# A minibinder against a Lactobacillaceae XRE family transcriptional regulator

The target is an XRE family transcriptional regulator from Lactobacillaceae, or possibly one domain of it.

Target sequence: MFIHMETNNKAETIKSWLANHRDLETQGSLAKHFGRSTTFVNLSLNKRMTTKGAESLVTEIYEYLHEKYGI

Starting minibinder: SPNLTDEELARGAFLLVREAVRRGDLASAKAVLDYLQKNATDDVIQAVLDRIAARHGMRVLQEIVAVKPENGEPEDPEEIQARIAAVAARN

Predicted structure:
Amino acid sequence: MFIHMETNNKAETIKSWLANHRDLETQGSLAKHFGRSTTFVNLSLNKRMTTKGAESLVTEIYEYLHEKYGI
Amino acid sequence: SPNLTDEELARGAFLLVREAVRRGDLASAKAVLDYLQKNATDDVIQAVLDRIAARHGMRVLQEIVAVKPENGEPEDPEEIQARIAAVAARN
């Protein structure tokens, strides 16, 4: 429960940031970086897939963007 | 899942979803995807999702995943597994 609430907030932060920084990253470039398809990243970020791997991926994307770009 | 290889699971699940979409039965398609989320690796899930998006488009895939499980009982996972195996064996 608690992890799902944090992941939802991270997913919204990621999506908002990507919308404003398309010159830096896209869902496609993140998918390539993490070895996942754009479809899998899209469904994970939109909370349509909530497996442990999908939630972990959202957290990994957030930490990557935080470390690289300071989001 | 025991008894199915990842390839059989992906092939059979995709074919069941394709048939369900063909007849307009998005609830059956959703049930197969829900089974995969509980019983398959993320690699298998990704492969099936990618094939559905390639065959039917991202909009149809979004419609399937948006189906609400409000009505009826959850489908028996053993029955879903058996259907996947049967379809995979035919193809």

All structures and binding outcomes here come from computational prediction, and none has been measured.

## Helices 3 and 4 against the target's Thr39 to Leu43

The first mutant, Leu49Val + Gln62Ile, ranks far lower than the starting design. Originally, Leu49 on binder helix 3 rests against the target's Leu43, and Gln62 on helix 4 hydrogen-bonds to the target's Asn42. Isoleucine cannot make that side-chain bond, and both replacements are β-branched, a shape less suited to helices. The model no longer places the binder reliably, and either mutation could be responsible.

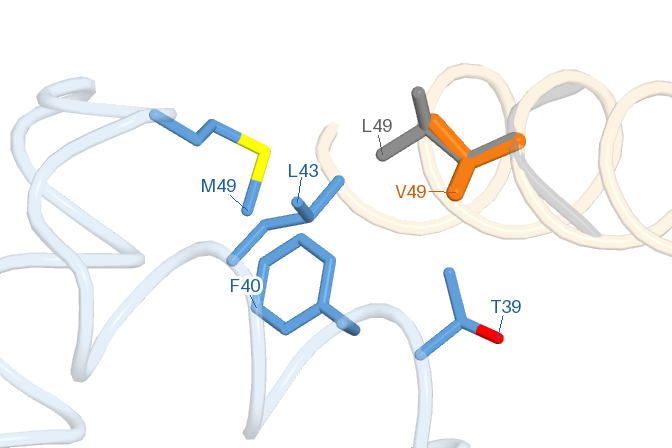
Leu49Val, laid onto the earlier pose near target Thr39, Phe40, Leu43 and Met49, with the old side chain gray, the new one orange and target residues blue. Here and below, any dashes link polar atoms that lie close in one sampled model; the discussion ignores those that don't recur across predictions.

Asp43Gln + Asp50Arg + Met58Ile is also far less likely to bind, by the model, and has no dependable pose. In the starting design, Asp43 forms a salt bridge with target Arg36, Asp50 hydrogen-bonds to target Ser37, and Met58 lies across target Thr39, Asn42 and Leu43. Removing two acids and adding an arginine plausibly works against a surface that presents Arg36, though the stiffer isoleucine may contribute.

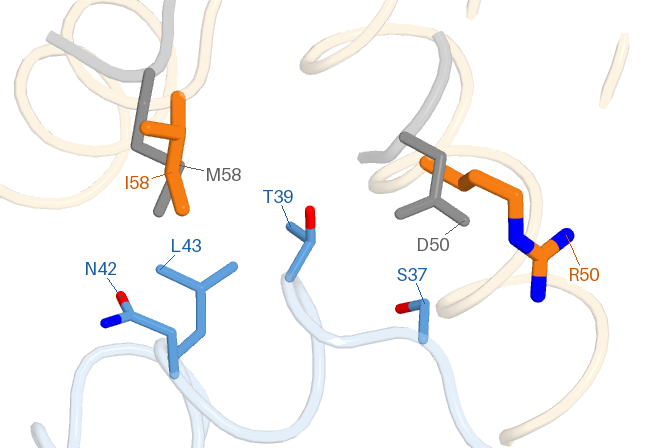
Met58Ile and Asp50Arg, with target Ser37, Thr39, Asn42 and Leu43.

With Asp42Ser + Leu49Asp, the design ranks far below the start. Asp42, on helix 3, normally sits against the target's Phe40 and hydrogen-bonds to its Thr51. Serine may be too short to do both, while an aspartate at binder position 49 would put a charge beside the hydrophobic target Leu43. No convincing complex emerges to distinguish these explanations.

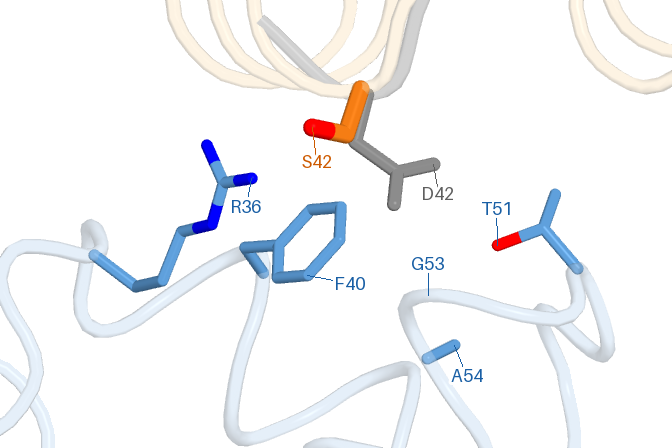
Asp42Ser, laid onto the earlier pose, with target Arg36, Phe40, Thr51, Gly53 and Ala54.

Asp42Glu + Gln46Ile likewise ranks far lower, leaving the binding mode unresolved. Gln46, a turn further along helix 3, lies against the target's Arg36, Ser37 and Phe40 and hydrogen-bonds to the Ser37 backbone. Isoleucine has no polar tip for that bond, and Glu42 keeps its charge but carries it one carbon further out, which may disturb the fit.

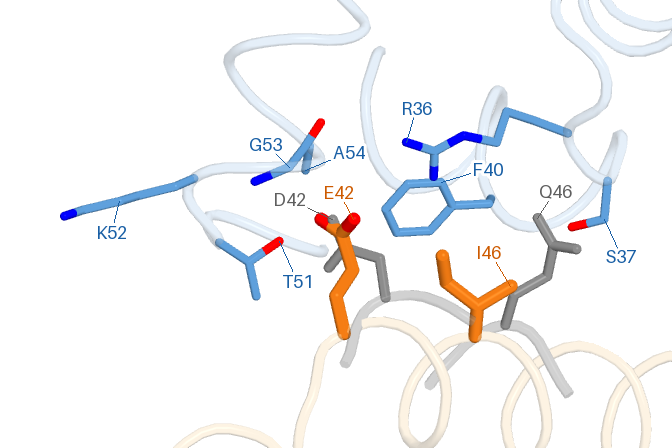
Asp42Glu and Gln46Ile, with target Arg36, Ser37, Phe40 and Thr51 to Ala54.

Asp42His alone makes the design far less likely to bind, by the model. The arrangement with target Phe40 and Thr51 gives way to an uncertain pose. Here the loss belongs to one position, and I infer that a bulkier, mostly neutral ring is a poor substitute for the compact carboxylate.

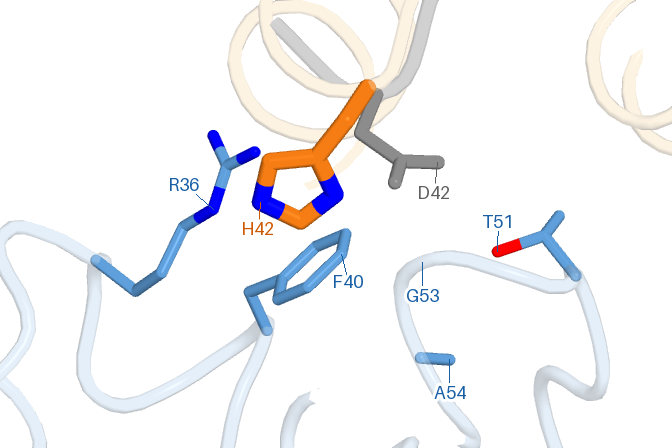
Asp42His, laid onto the earlier pose, with target Arg36, Phe40, Thr51, Gly53 and Ala54.

Ala53Leu ranks far lower as well. Ala53, on helix 3, only grazes the target's Thr39, and with leucine there the model cannot settle on a complex. A light contact need not mean spare room: the larger side chain probably crowds the target or the binder's own helices.

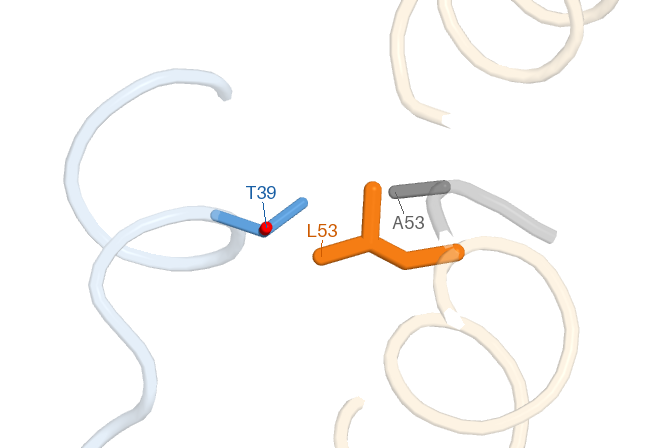
Ala53Leu beside target Thr39.

Leu49Ala ranks far higher than the start and becomes the current lead. Where leucine pressed on target Leu43, alanine just brushes Thr39 and Leu43, and the binder's Ile45 now packs against target Met49. Trimming the side chain may let helix 3 seat more closely. Valine and aspartate are also smaller than leucine, but both came with other mutations, and neither is as small or as helix-friendly as alanine.

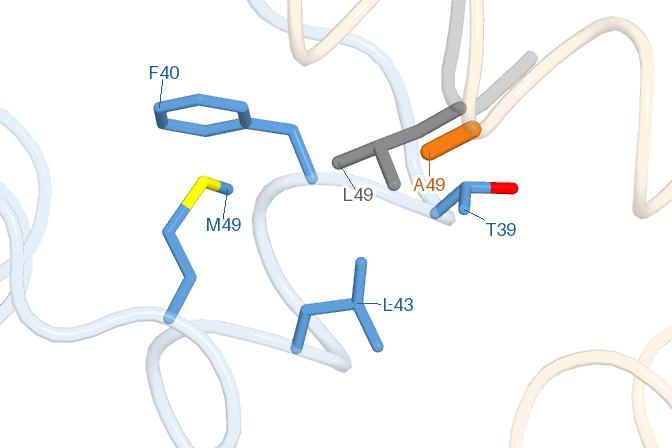
Leu49Ala, with target Thr39, Phe40, Leu43 and Met49.

## The target's Arg36 and Ser37

On that background, Gln46Glu + Leu61Ala + Ala82Arg is more likely to bind, by the model, and takes over as the current lead. Gln46 was hydrogen-bonding to target Arg36. Glu46 makes this a salt bridge, keeps the packing and the bond to the Ser37 backbone, and adds another bond to Ser37. On helix 4, Ala61 largely gives up the contact Leu61 had with target Leu43, while position 82 on helix 5 makes no lasting contact before or after.

Further along the interface, the binder's Gln37 gains a hydrogen bond to target Thr50, its Val67 packs on that same threonine, and its Gln62 forms a backbone hydrogen bond with target Arg48. The new charge pair is an attractive explanation, but the three mutations share the credit.

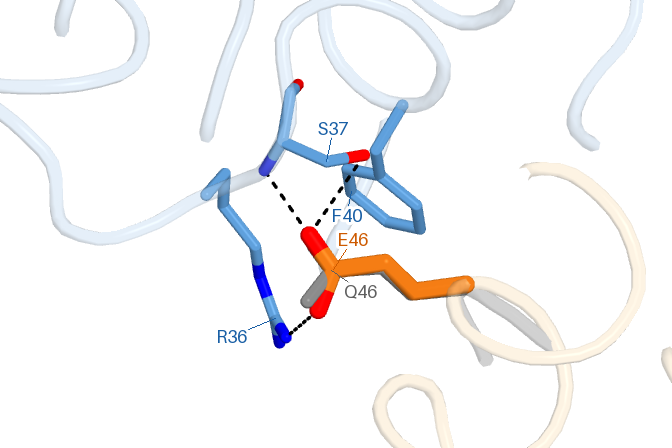
Gln46Glu, with target Arg36, Ser37 and Phe40.

Leu9Gln + Glu46Gln ranks far below the current lead. Restoring glutamine reduces the salt bridge with target Arg36 to a hydrogen bond and removes the extra bond to Ser37. The recently gained contacts with target Thr50 and Arg48 disappear too. This supports a role for the charge at binder position 46, with one reservation: position 9 on helix 1 has no steady target contact, but making it polar could unsettle the binder's fold.

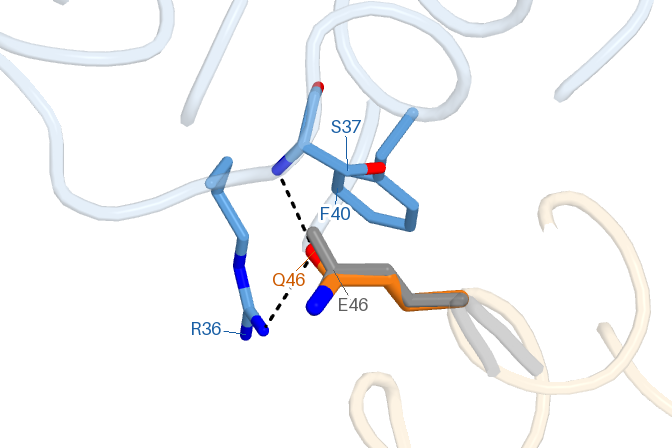
Glu46Gln, with target Arg36, Ser37 and Phe40.

## Helix 4 and the target's Arg48 loop

Lys38Ala + Val65Phe + Glu79Asp ranks about level with the current lead and is not kept. Val65, on helix 4, touches target Leu43 and Arg48, and phenylalanine extends this to Met49. Binder positions 38 and 79 stay out of steady contact. The binder's Ala66 now packs on target Arg48, and its Gln37 shifts from target Met49 to Thr51, but both Gln37 and Gln62 lose backbone hydrogen bonds with Arg48. The gains and losses may simply cancel.

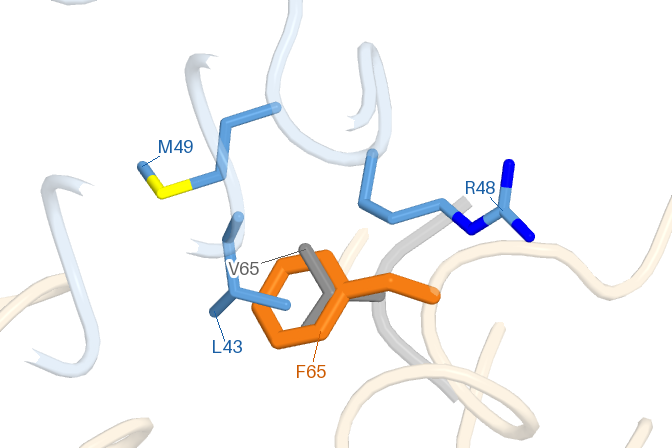
Val65Phe, with target Leu43, Arg48 and Met49.

Val65Phe + Ile80Val ranks higher and is the new current lead. Phe65 meets the same target residues as valine, Leu43 and Arg48, and this time the backbone bonds survive. Position 80 on helix 5 has no stable contact in either form. An aromatic ring could cover the leucine and the arginine's long side chain more fully, but the contacts do not explain the gain, and Val80 may act through the fold.

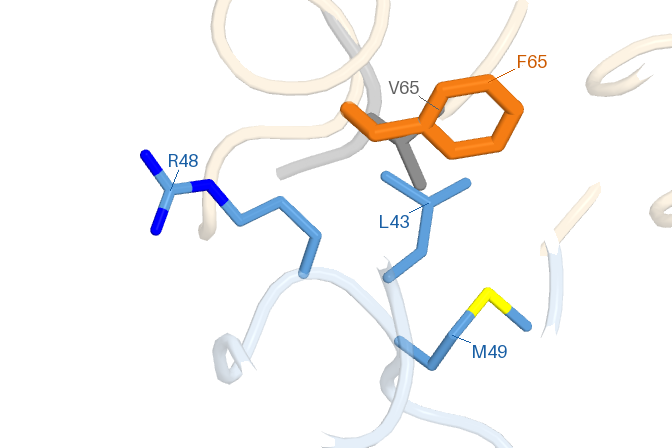
Val65Phe, with target Leu43, Arg48 and Met49.

## The polar contacts of helices 2 and 3

Gln37Asn + Asp42Tyr + Glu46Arg is far less likely to bind than the current lead, by the model. Gln37, on binder helix 2, holds the target's loop by bonding to the backbone of Arg48 and Thr50, bonding again to Thr50, and packing on Met49 and Thr50. Asparagine has less reach, tyrosine is much larger than the aspartate beside target Phe40 and Thr51, and Arg46 would face like charge in target Arg36. Any of these could explain why no reliable pose remains.

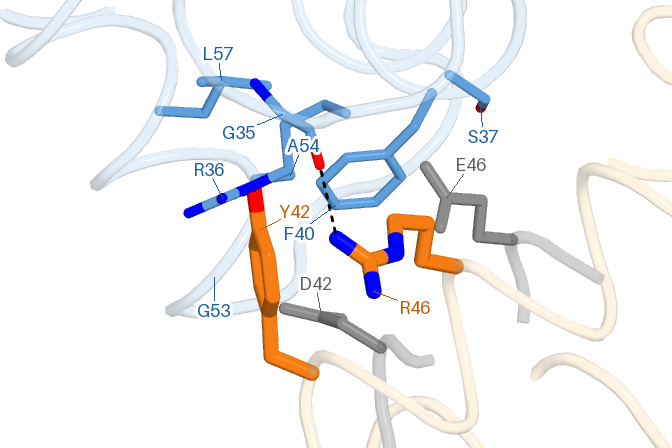
Asp42Tyr and Glu46Arg, with target Gly35 to Ser37, Phe40, Gly53, Ala54 and Leu57.

Asp42Tyr + Glu46His + Ala66Glu also falls far down the ranking, with its placement uncertain. Ala66, in a binder loop, only skims target Arg48, so glutamate might offer a charge partner there. Any such benefit is apparently outweighed by putting rings in place of the two acids that bond to target Thr51, Arg36 and Ser37.

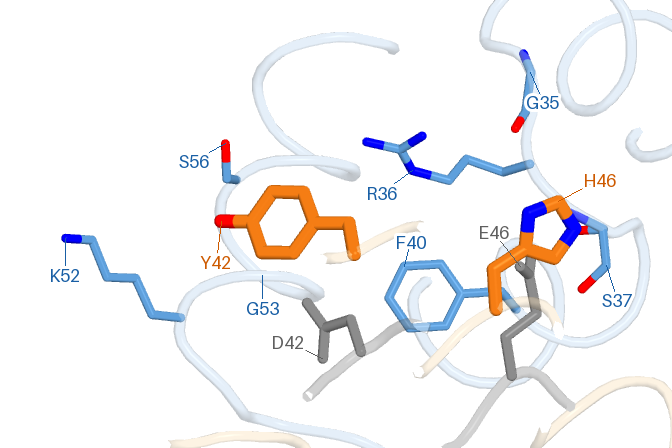
Asp42Tyr and Glu46His, with target Gly35 to Ser37, Phe40, Lys52, Gly53 and Ser56.

Gln37Asn + Asp42Glu + Gln62Met ranks far lower, though this mutant does keep a defined pose. Glu42 retains the contacts with target Phe40 and Thr51, adds bonds to the Gly53 and Ala54 backbone, and forms a salt bridge with Arg36, which the binder's Asp43 loses. Asn37 gives up glutamine's bonds and scarcely reaches target Thr50. Met62 trades the bonds with target Asn42 and Arg48 for packing on Asn46 and Arg48, and Phe65 picks up target Met49. The new contacts seem not to compensate for the polar anchors lost.

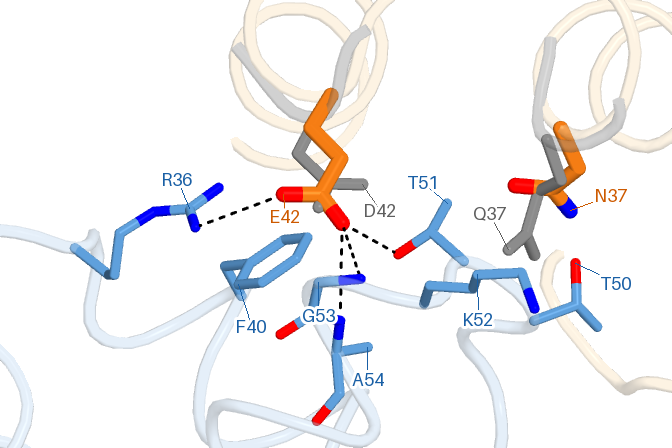
Asp42Glu and Gln37Asn, with target Arg36, Phe40 and Thr50 to Ala54.

## The loop after helix 4 and the Ser37 patch

Ala66Val leaves the ranking essentially unchanged, so the current lead stays. Valine touches target Arg48 as lightly as alanine does, and the neighbouring Phe65 shifts from target Arg48 to Met49. This position appears to lie at the rim, where a little more bulk matters little.

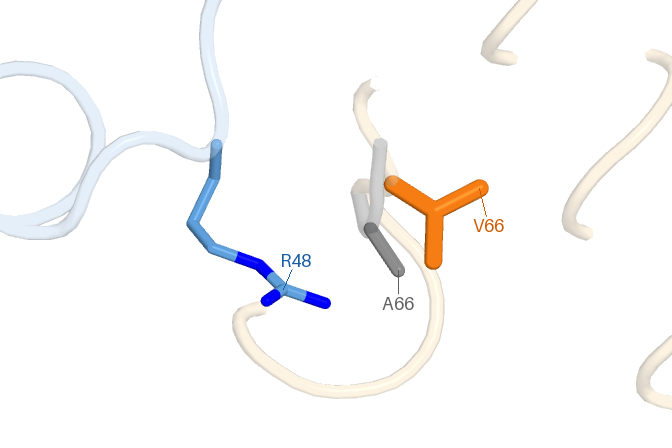
Ala66Val beside target Arg48.

Glu46Tyr + Asp50Asn + Phe65Ala is far less likely to bind, by the model, and yields no trustworthy complex. It removes the charge that pairs with target Arg36, neutralizes the aspartate bonded to target Ser37, and strips the ring from target Leu43 and Arg48. Their separate effects cannot be told apart.

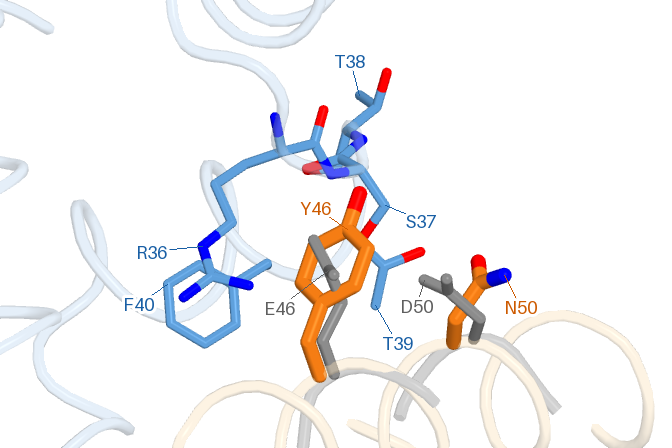
Glu46Tyr and Asp50Asn, laid onto the earlier pose, with target Arg36 to Phe40.

## What the target wants

The best design carries Gln46Glu + Leu49Ala + Leu61Ala + Val65Phe + Ile80Val + Ala82Arg. It ranks far higher than the start, and its interface is predicted with confidence.

Final minibinder: SPNLTDEELARGAFLLVREAVRRGDLASAKAVLDYLQKNATDDVIEAVADRIAARHGMRVAQEIFAVKPENGEPEDPEEVQRRIAAVAARN

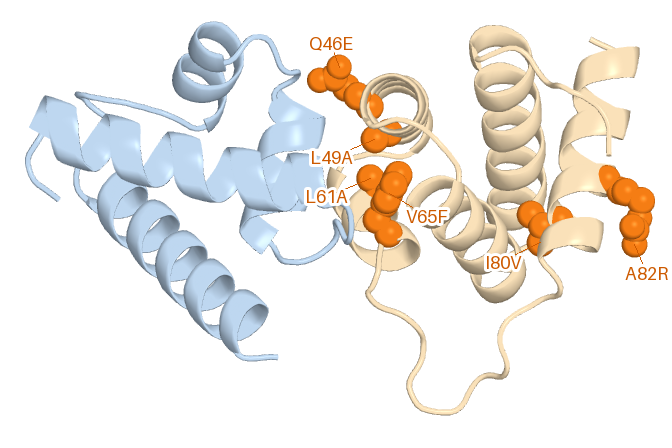
The final complex, with the target pale blue, the binder pale orange and side chains that differ from the start as orange spheres.

The predictions favor an acidic face on binder helix 3: Asp43 and Glu46 for the target's Arg36, Glu46 and Asp50 for its Ser37, and a compact Asp42 against its Phe40 and Thr51. They also favor glutamines at binder positions 37 and 62, bonding to the target's Arg48 to Thr50 loop and Asn42. Hydrophobic packing comes from Ile45 on target Met49, Met58 on target Thr39 and Asn42, and Phe65 on target Leu43 and Arg48.

The clearest single-mutation evidence favors alanine over leucine at binder positions 49 and 53, and aspartate over histidine at 42. Less directly, since these mutations came in groups, the predictions argue against neutralizing or reversing the acids, lengthening Asp42, shortening Gln37, or making position 62 hydrophobic.